# A Minibinder Against a Nematode TPR Protein

The target is a TPR_REGION domain-containing protein from Onchocercidae, a family of parasitic nematodes, and the sequence used here may be just one domain of it. Its binding site consists of neighboring helices and the short loop that joins them.

Target sequence: MEWRNELDLYESGLQVCPNNAKIHYNIAKIMADNGDINRATVNYINALRLNPTYENAMNNLANIYLKYDRNIEAEQLLRKAIKIRPSFAAAWMNLGLAQLAQKRYKVNI

Starting binder, 83 residues: MAKFLENLSDEQLEGVALFMGELFKFFLKNYLGKSKEEKEKVKKELEEKKERLAKEYLPDSIKEEVEKTADEMMKDLEEEEKQ

Structure prediction before any mutation:
Amino acid sequence: MEWRNELDLYESGLQVCPNNAKIHYNIAKIMADNGDINRATVNYINALRLNPTYENAMNNLANIYLKYDRNIEAEQLLRKAIKIRPSFAAAWMNLGLAQLAQKRYKVNI
Amino acid sequence: MAKFLENLSDEQLEGVALFMGELFKFFLKNYLGKSKEEKEKVKKELEEKKERLAKEYLPDSIKEEVEKTADEMMKDLEEEEKQ
């Protein structure tokens, strides 16, 4: 399918530029969108290893952690992402979700 | 711009995160990327939701500044959409 072709392109790029954090980030997005959460997680972690201030990778990895009830780990990433870019709307949204899950507060909205 | 967000206490941060989270969930789902006509239909609901969430989650001392920051962030996202 189309995502397999896009994945093949990024994987070919990784062979040429093996330390490119953005390539790992893009592979992780494709894997997550198609349900391979384990490979998505590994590739987001690799992106963060190569670029420790990659706030988009922090946010997306935190989103995975939220889906698997790893809420403390998600919050830690999201606080870092917000410190790097305070206007990062998606990260604020996910931080709210992480805090709701930990505090179990009832939201009457 | 959003510098006051860097100096929030842990309790203030929790409230701001809950406010921002619910507000931007609604904004991204129902407003951003919609037609001009659809945006006009939901604009009042968006403003009412922002006011309700601010009342629920924001301490009075920071409410106005947080709401102003949220407005700026939504405006910036909408400007990016037009590019």

The binder meets this site mainly through helix 2. Its Leu13, Val16, Ala17 and Met20 gather around target Trp92, joined by Leu5 from helix 1. Binder Glu14 and Leu18 reach target Gln99 and Leu100, respectively. Elsewhere, binder Leu28 rests on target Met93, binder Glu6 on target Pro86, and binder Met73 on target Ala89.

All structures and changes in binding described here are computed, with no measurement to confirm them. Each design mutates the best binder so far, called the parent sequence.

## Along helix 2

The first design changes leucine 5 to phenylalanine, leucine 13 to isoleucine and alanine 17 to leucine. According to the prediction, it binds worse than the parent sequence and is set aside. All three original residues touch target Trp92, but the variant has no reliable bound structure. Larger side chains at positions 5 and 17 may crowd the tryptophan, although no single mutation can be blamed.

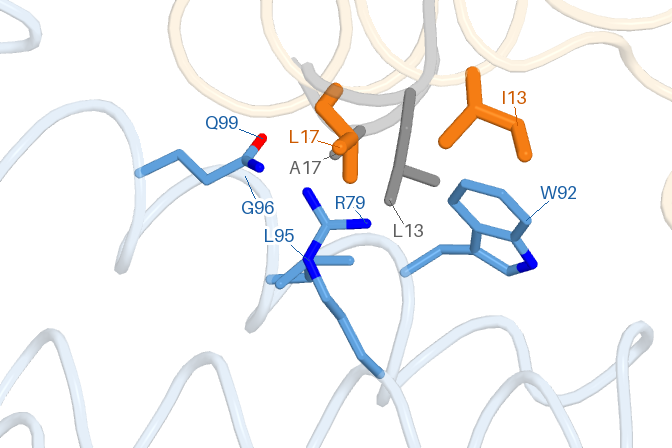
Alanine 17 to leucine and leucine 13 to isoleucine near target Arg79, Trp92 and Leu95, with old side chains gray, new ones orange and target residues blue. Here and below, any dashes link polar atoms that lie close in one sampled model; some don't hold up in repeat predictions, and the text doesn't count them.

The next design changes only leucine 28 to phenylalanine. It is predicted to engage the target far more strongly than the parent sequence does. Where the leucine touches target Met93, the phenylalanine reaches both Met93 and Ala89, and binder Glu14 gains a salt bridge with target Lys103. The broad ring probably covers this nonpolar patch more fully. Phe28 is carried forward.

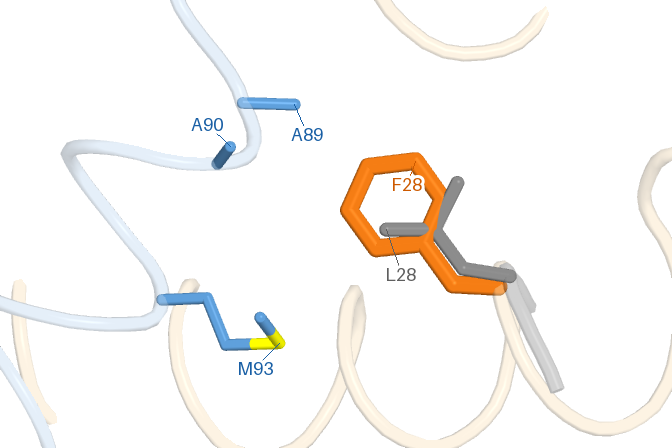
Leucine 28 to phenylalanine beside target Ala89, Ala90 and Met93.

Against the new parent sequence, changing leucine 18 to serine, glycine 21 to alanine and glycine 33 to serine likely loses heavily on binding. Binder Leu18 lies against target Gln99, Leu100 and Lys103, whereas the small, polar serine keeps no lasting contact. Position 21 only grazes the target in either form, and loop position 33 has no steady partner. Contacts also shift elsewhere, with binder Phe24 replacing Lys25 against target Met93. Loss of the leucine's packing is a plausible cause, though it is not tested alone.

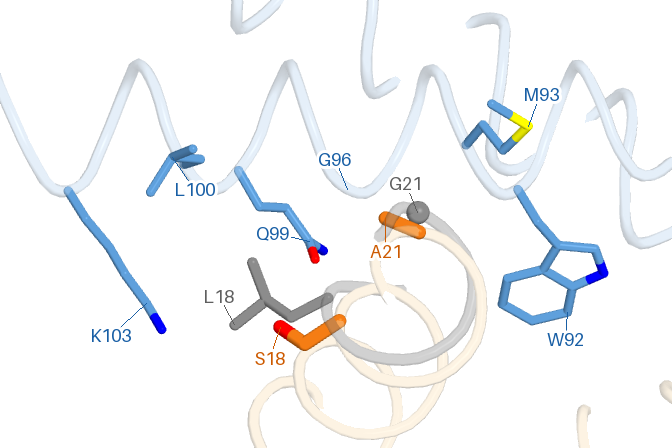
Leucine 18 to serine and glycine 21 to alanine near target Met93, Gly96, Gln99, Leu100 and Lys103.

Aspartate 10 to asparagine, methionine 20 to phenylalanine and glycine 21 to alanine give far weaker predicted binding than the parent sequence. The variant cannot be placed on the target with confidence. In the parent, binder Asp10 forms a salt bridge with target Arg79, which neutral asparagine cannot reproduce. A rigid ring may also fit target Trp92 less readily than flexible Met20 does, and an added methyl group at position 21 may lack room.

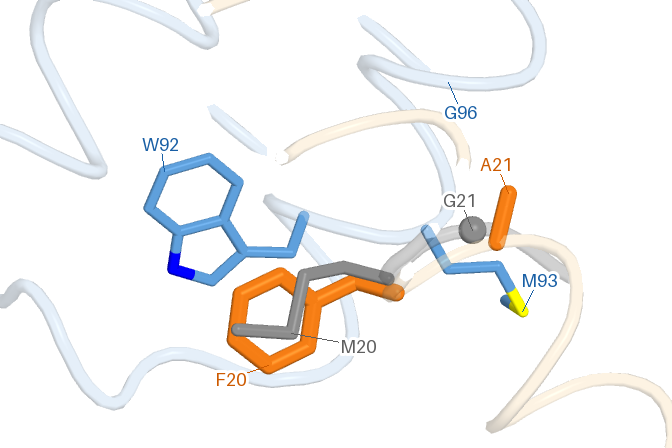
Glycine 21 to alanine and methionine 20 to phenylalanine near target Trp92, Met93 and Gly96.

## The tryptophan patch and its rim

Another design changes leucine 5 to glutamate and leucine 13 to glutamate. The prediction has it binding far worse than the parent sequence. Binder Leu5 covers target Pro86 and Trp92, while binder Leu13 contacts target Arg79, Trp92 and Leu95. No dependable complex emerges for the variant, possibly because burying carboxylates against a largely nonpolar surface strips them of water at great cost.

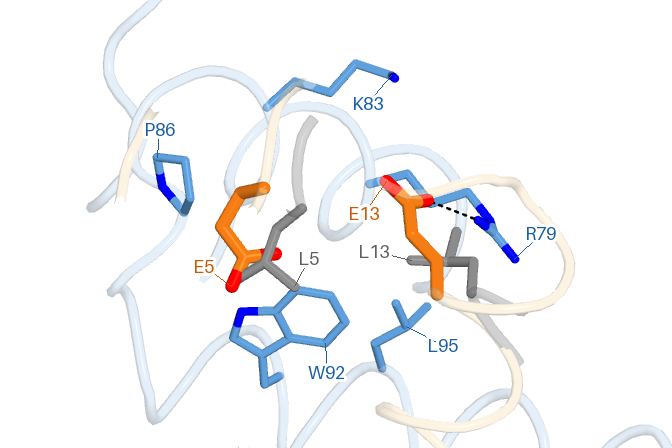
Leucine 13 to glutamate and leucine 5 to glutamate near target Arg79, Pro86, Trp92 and Leu95.

The variant with glutamate 6 to lysine, glutamate 14 to asparagine and phenylalanine 24 to tryptophan is expected to engage the target much less strongly than the parent sequence. In the parent, Glu6 merely brushes target Lys83 and Pro86, Glu14 lies along target Gln99 and pairs with Lys103, and Phe24 sits on target Ala89. The new contacts are uncertain, but losing the charge at position 14 and enlarging the ring at position 24 could both contribute.

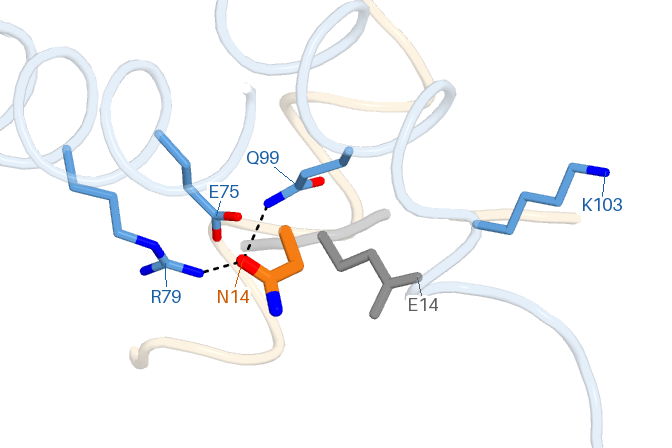
Glutamate 14 to asparagine with target Glu75, Arg79, Gln99 and Lys103.

Against the parent sequence, the combination of alanine 2 to tyrosine, leucine 13 to isoleucine and isoleucine 62 to glutamate likely wins on binding. Binder position 2 trades contact with target Pro86 for Ser87. Ile13 keeps target Trp92 but lacks the leucine's contacts with Arg79 and Leu95, and position 62 has no steady target contact before or after. Binder Glu14 also loses its packing against target Lys103. These contacts do not clearly explain the gain, and all three mutations are carried forward together.

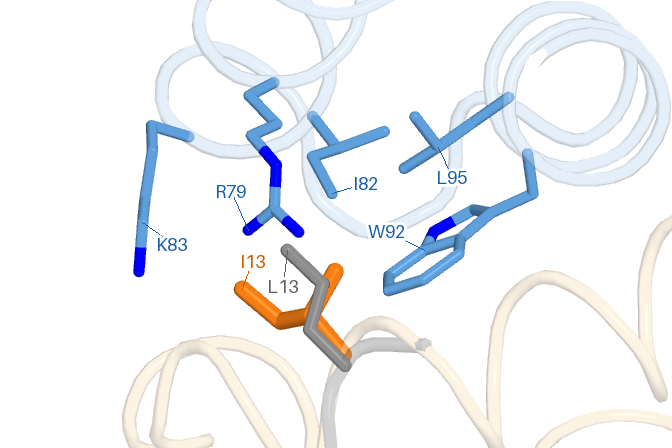
Leucine 13 to isoleucine among target Arg79, Ile82, Lys83, Trp92 and Leu95.

With alanine 17 to valine and methionine 20 to glutamate, computed binding is far weaker than for this parent sequence. Both original residues contact target Trp92, and the alanine also touches target Leu95. The variant has no trustworthy bound arrangement. Branched valine may fit poorly in this helical position, while glutamate would put a charge beside the aromatic ring.

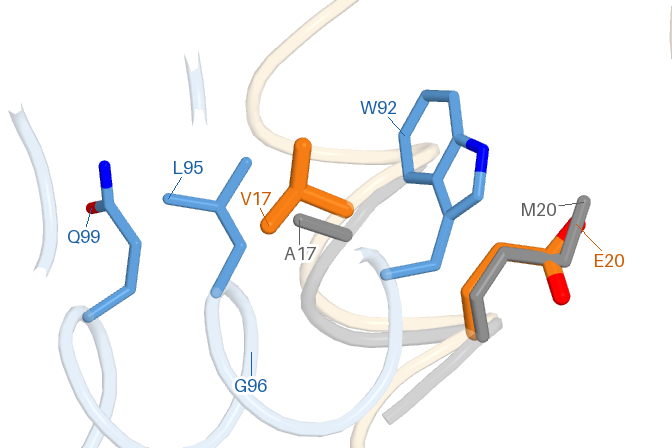
Alanine 17 to valine and methionine 20 to glutamate near target Trp92, Leu95, Gly96 and Gln99.

## The flanking nonpolar contacts

The next design changes leucine 8 to methionine, leucine 18 to valine and phenylalanine 24 to tyrosine. By the prediction, it binds much worse than the parent sequence, and its position on the target is unresolved. In the parent, Leu8 skims target Trp92, Leu18 meets target Leu100, and Phe24 meets target Ala89. Valine may be too short to replace Leu18, and tyrosine brings a polar hydroxyl toward a nonpolar patch.

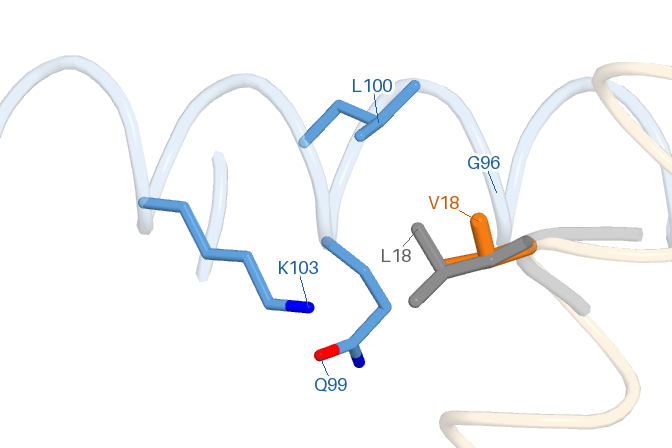
Leucine 18 to valine near target Gly96, Gln99, Leu100 and Lys103.

A design carrying isoleucine 13 to glutamate, leucine 18 to alanine and phenylalanine 28 to tyrosine is modelled as engaging the target less strongly than the parent sequence. Binder Glu13 retains target Trp92, adds Ile82, and forms salt bridges with Arg79 and Lys83. Binder Tyr28 keeps the ring's contacts with target Ala90 and Met93 and adds a hydrogen bond to the Ala90 backbone.

However, binder Ala18 no longer reaches target Leu100, binder Asp10 loses its salt bridge with target Arg79, and binder Glu14 stops resting on target Gln99. The new polar bonds apparently fail to repay the combined cost of the mutations.

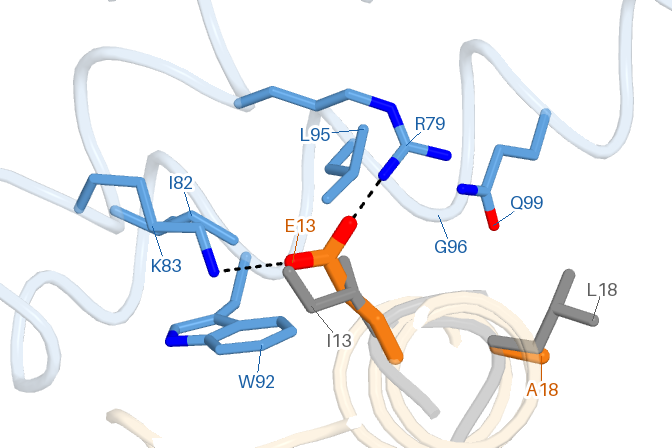
Isoleucine 13 to glutamate and leucine 18 to alanine near target Arg79, Ile82, Lys83, Trp92 and Gln99.

Against the parent sequence, changing leucine 8 to phenylalanine, leucine 18 to asparagine and glycine 21 to asparagine likely loses by a wide margin. No convincing complex is obtained. Asparagine is probably a poor substitute for leucine against target Leu100. Binder Gly21 lightly touches target Trp92, Met93 and Gly96, so a side chain there might hold the helices apart. The effect of a ring at position 8, near target Trp92, cannot be separated out.

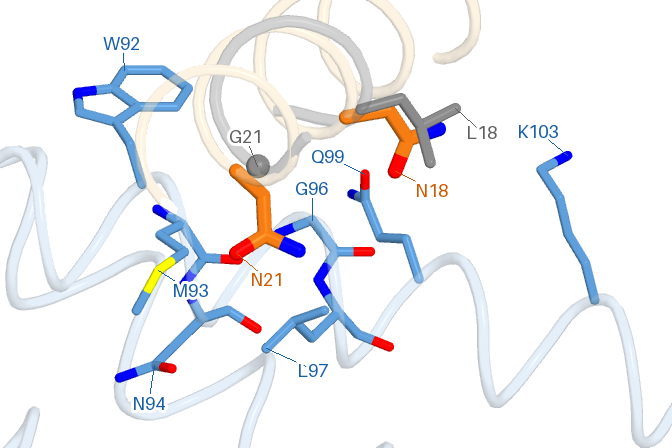
Glycine 21 to asparagine and leucine 18 to asparagine, laid onto the earlier design's pose near target Trp92, Met93, Gly96 and Gln99.

Phenylalanine 24 to tyrosine, now on its own, gives far weaker predicted binding than the parent sequence. The ring still contacts target Ala89 and additionally meets Met93, while binder Glu14 loses its salt bridge with target Lys103. The hydroxyl may be costly to bury, or may shift helix 2. This mutation could account for much of the loss in the earlier design containing Tyr24.

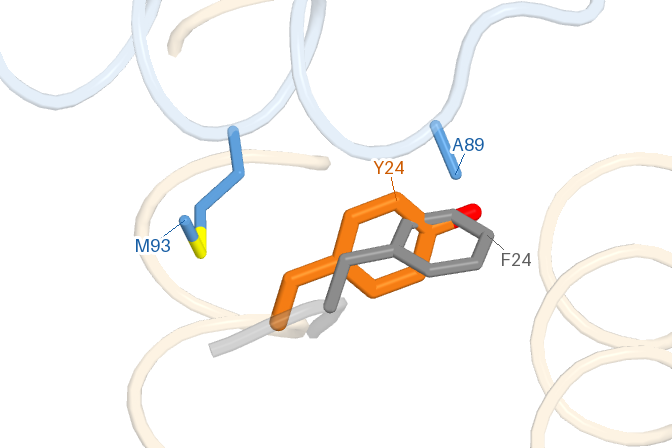
Phenylalanine 24 to tyrosine beside target Ala89 and Met93.

## The start of helix 2 and the supporting helices

Another design changes isoleucine 13 to leucine, valine 16 to leucine and lysine 50 to isoleucine. According to the prediction, it binds far worse than the parent sequence, with no well-defined complex. Binder Ile13 and Val16 both touch target Trp92, whereas Lys50 in helix 3 has no lasting target contact. Earlier parents accommodate Leu13, so crowding at position 16 or an indirect effect from position 50 seems the likelier cause.

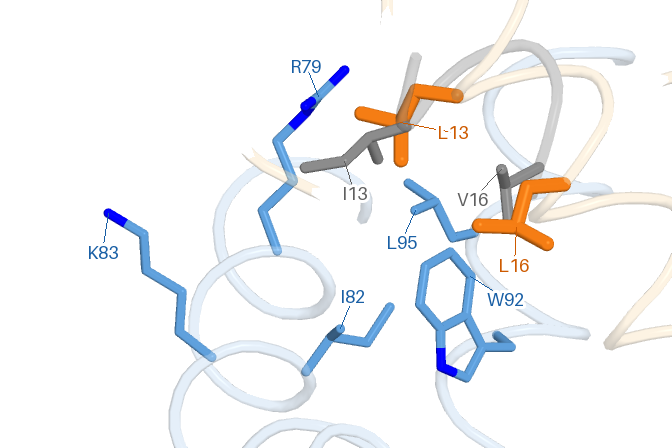
Isoleucine 13 to leucine and valine 16 to leucine near target Arg79, Ile82, Trp92 and Leu95.

With aspartate 10 to threonine, glutamate 14 to aspartate and valine 16 to threonine, the binder is expected to engage the target less strongly than the parent sequence does. Position 10 loses its salt bridge and only grazes target Arg79. Binder Asp14 pairs with that arginine instead of target Lys103 and hydrogen bonds to target Gln99, but it also approaches the negative charge of target Glu75. Binder Thr16 stays on target Trp92. Charge repulsion and a more polar contact with the ring may both count against the design.

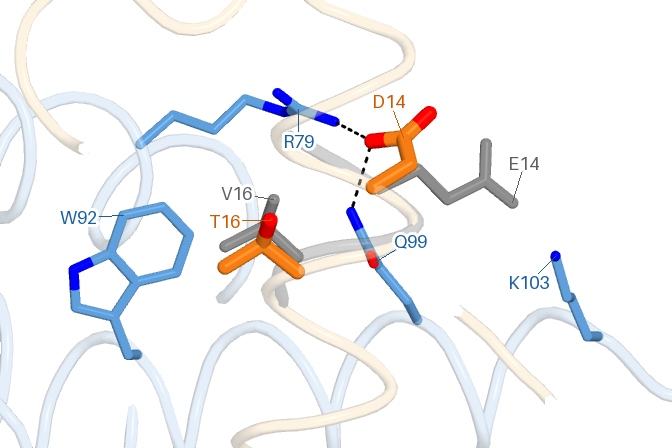
Glutamate 14 to aspartate and valine 16 to threonine near target Arg79, Trp92, Gln99 and Lys103.

Against the parent sequence, valine 66 to alanine together with threonine 69 to serine likely wins on binding. Neither helix 4 position holds a target contact before or after. Elsewhere, binder Ile13 gains packing against target Arg79, and binder Asp10 exchanges its salt bridge with that arginine for a backbone hydrogen bond. The smaller side chains may let the binder's helices settle differently, though the contacts do not establish this. Both mutations are kept.

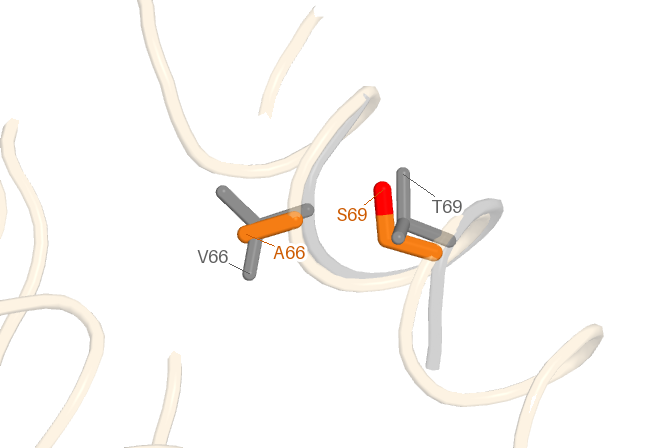
Valine 66 to alanine and threonine 69 to serine, with no target residue close enough to be drawn.

Isoleucine 13 to glutamate alone gives far weaker computed binding than the updated parent sequence. The isoleucine nestles against target Arg79, Ile82 and Trp92. Glutamate keeps the Ile82 and Trp92 contacts and forms salt bridges with target Arg79 and Lys83, while binder Asp10 loses its backbone hydrogen bond. Despite the nearby positive charges, this position seems to act as a nonpolar pocket, where salt bridges do not make up for removing a carboxylate from water.

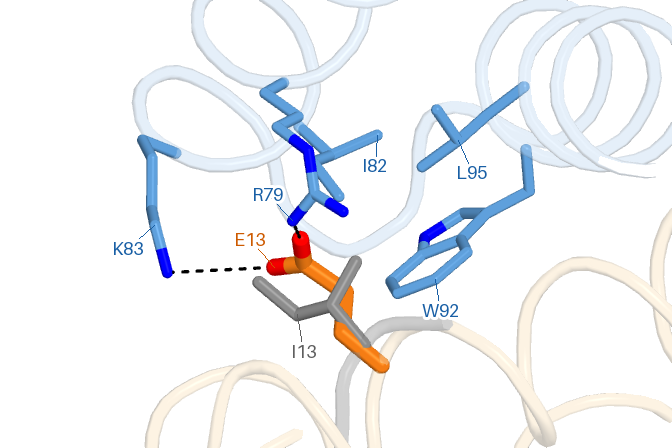
Isoleucine 13 to glutamate among target Arg79, Ile82, Lys83, Trp92 and Leu95.

A design with valine 16 to alanine and alanine 17 to proline is predicted to bind far worse than the parent sequence. The shortened residue 16 loses target Trp92, and binder Ile13 loses its packing on target Arg79, Ile82 and Trp92. Binder Pro17 retains target Trp92 and Leu95 and adds Gln99. Proline cannot donate a backbone hydrogen bond, however, and may distort helix 2 enough to displace its neighbors.

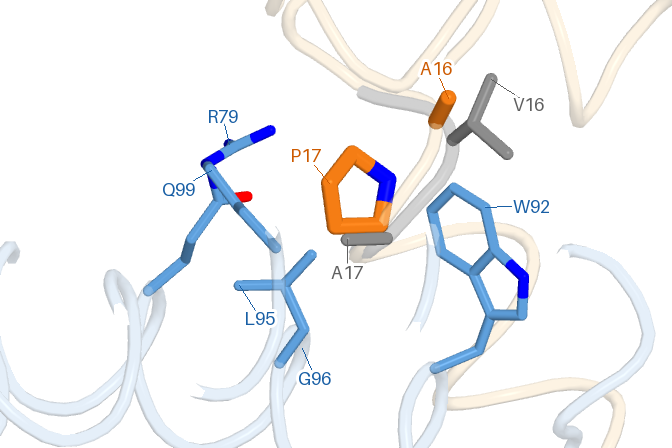
Alanine 17 to proline and valine 16 to alanine near target Arg79, Trp92, Leu95 and Gln99.

## The interface as a whole

The best design carries alanine 2 to tyrosine, leucine 13 to isoleucine, leucine 28 to phenylalanine, isoleucine 62 to glutamate, valine 66 to alanine and threonine 69 to serine. It is predicted to bind far better than the starting binder, and its interface is modelled with confidence.

Best sequence: MYKFLENLSDEQIEGVALFMGELFKFFFKNYLGKSKEEKEKVKKELEEKKERLAKEYLPDSEKEEAEKSADEMMKDLEEEEKQ

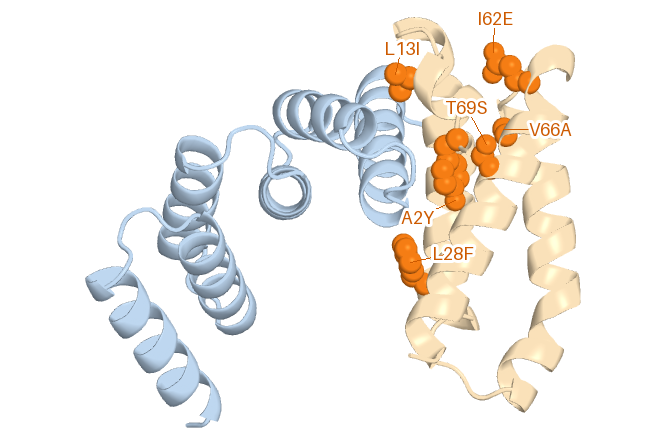
The whole final complex, with the target pale blue, the binder pale orange and side chains that differ from the start as orange spheres.

The predictions favor a nonpolar cradle around target Trp92, built from binder Leu5, Ile13, Val16, Ala17 and Met20, with support from Leu8 and Met73. They also favor phenylalanines at binder positions 24 and 28 over target Ala89 and Met93. The evidence is clearest at positions 13, 24 and 28, each of which is mutated alone. Less directly, it supports keeping binder Leu18 against target Leu100, glycine at position 21, and binder Asp10 and Glu14 facing target Arg79 and Lys103, respectively.

The changes to avoid, by these predictions, are a negative charge at binder position 13 and a ring hydroxyl at position 24. Combined mutations also argue against added bulk or charge around the tryptophan, a shorter or polar residue at position 18, and proline within helix 2. An added salt bridge or hydrogen bond is no assurance of better predicted binding on this target, where well-fitted nonpolar side chains appear to matter most.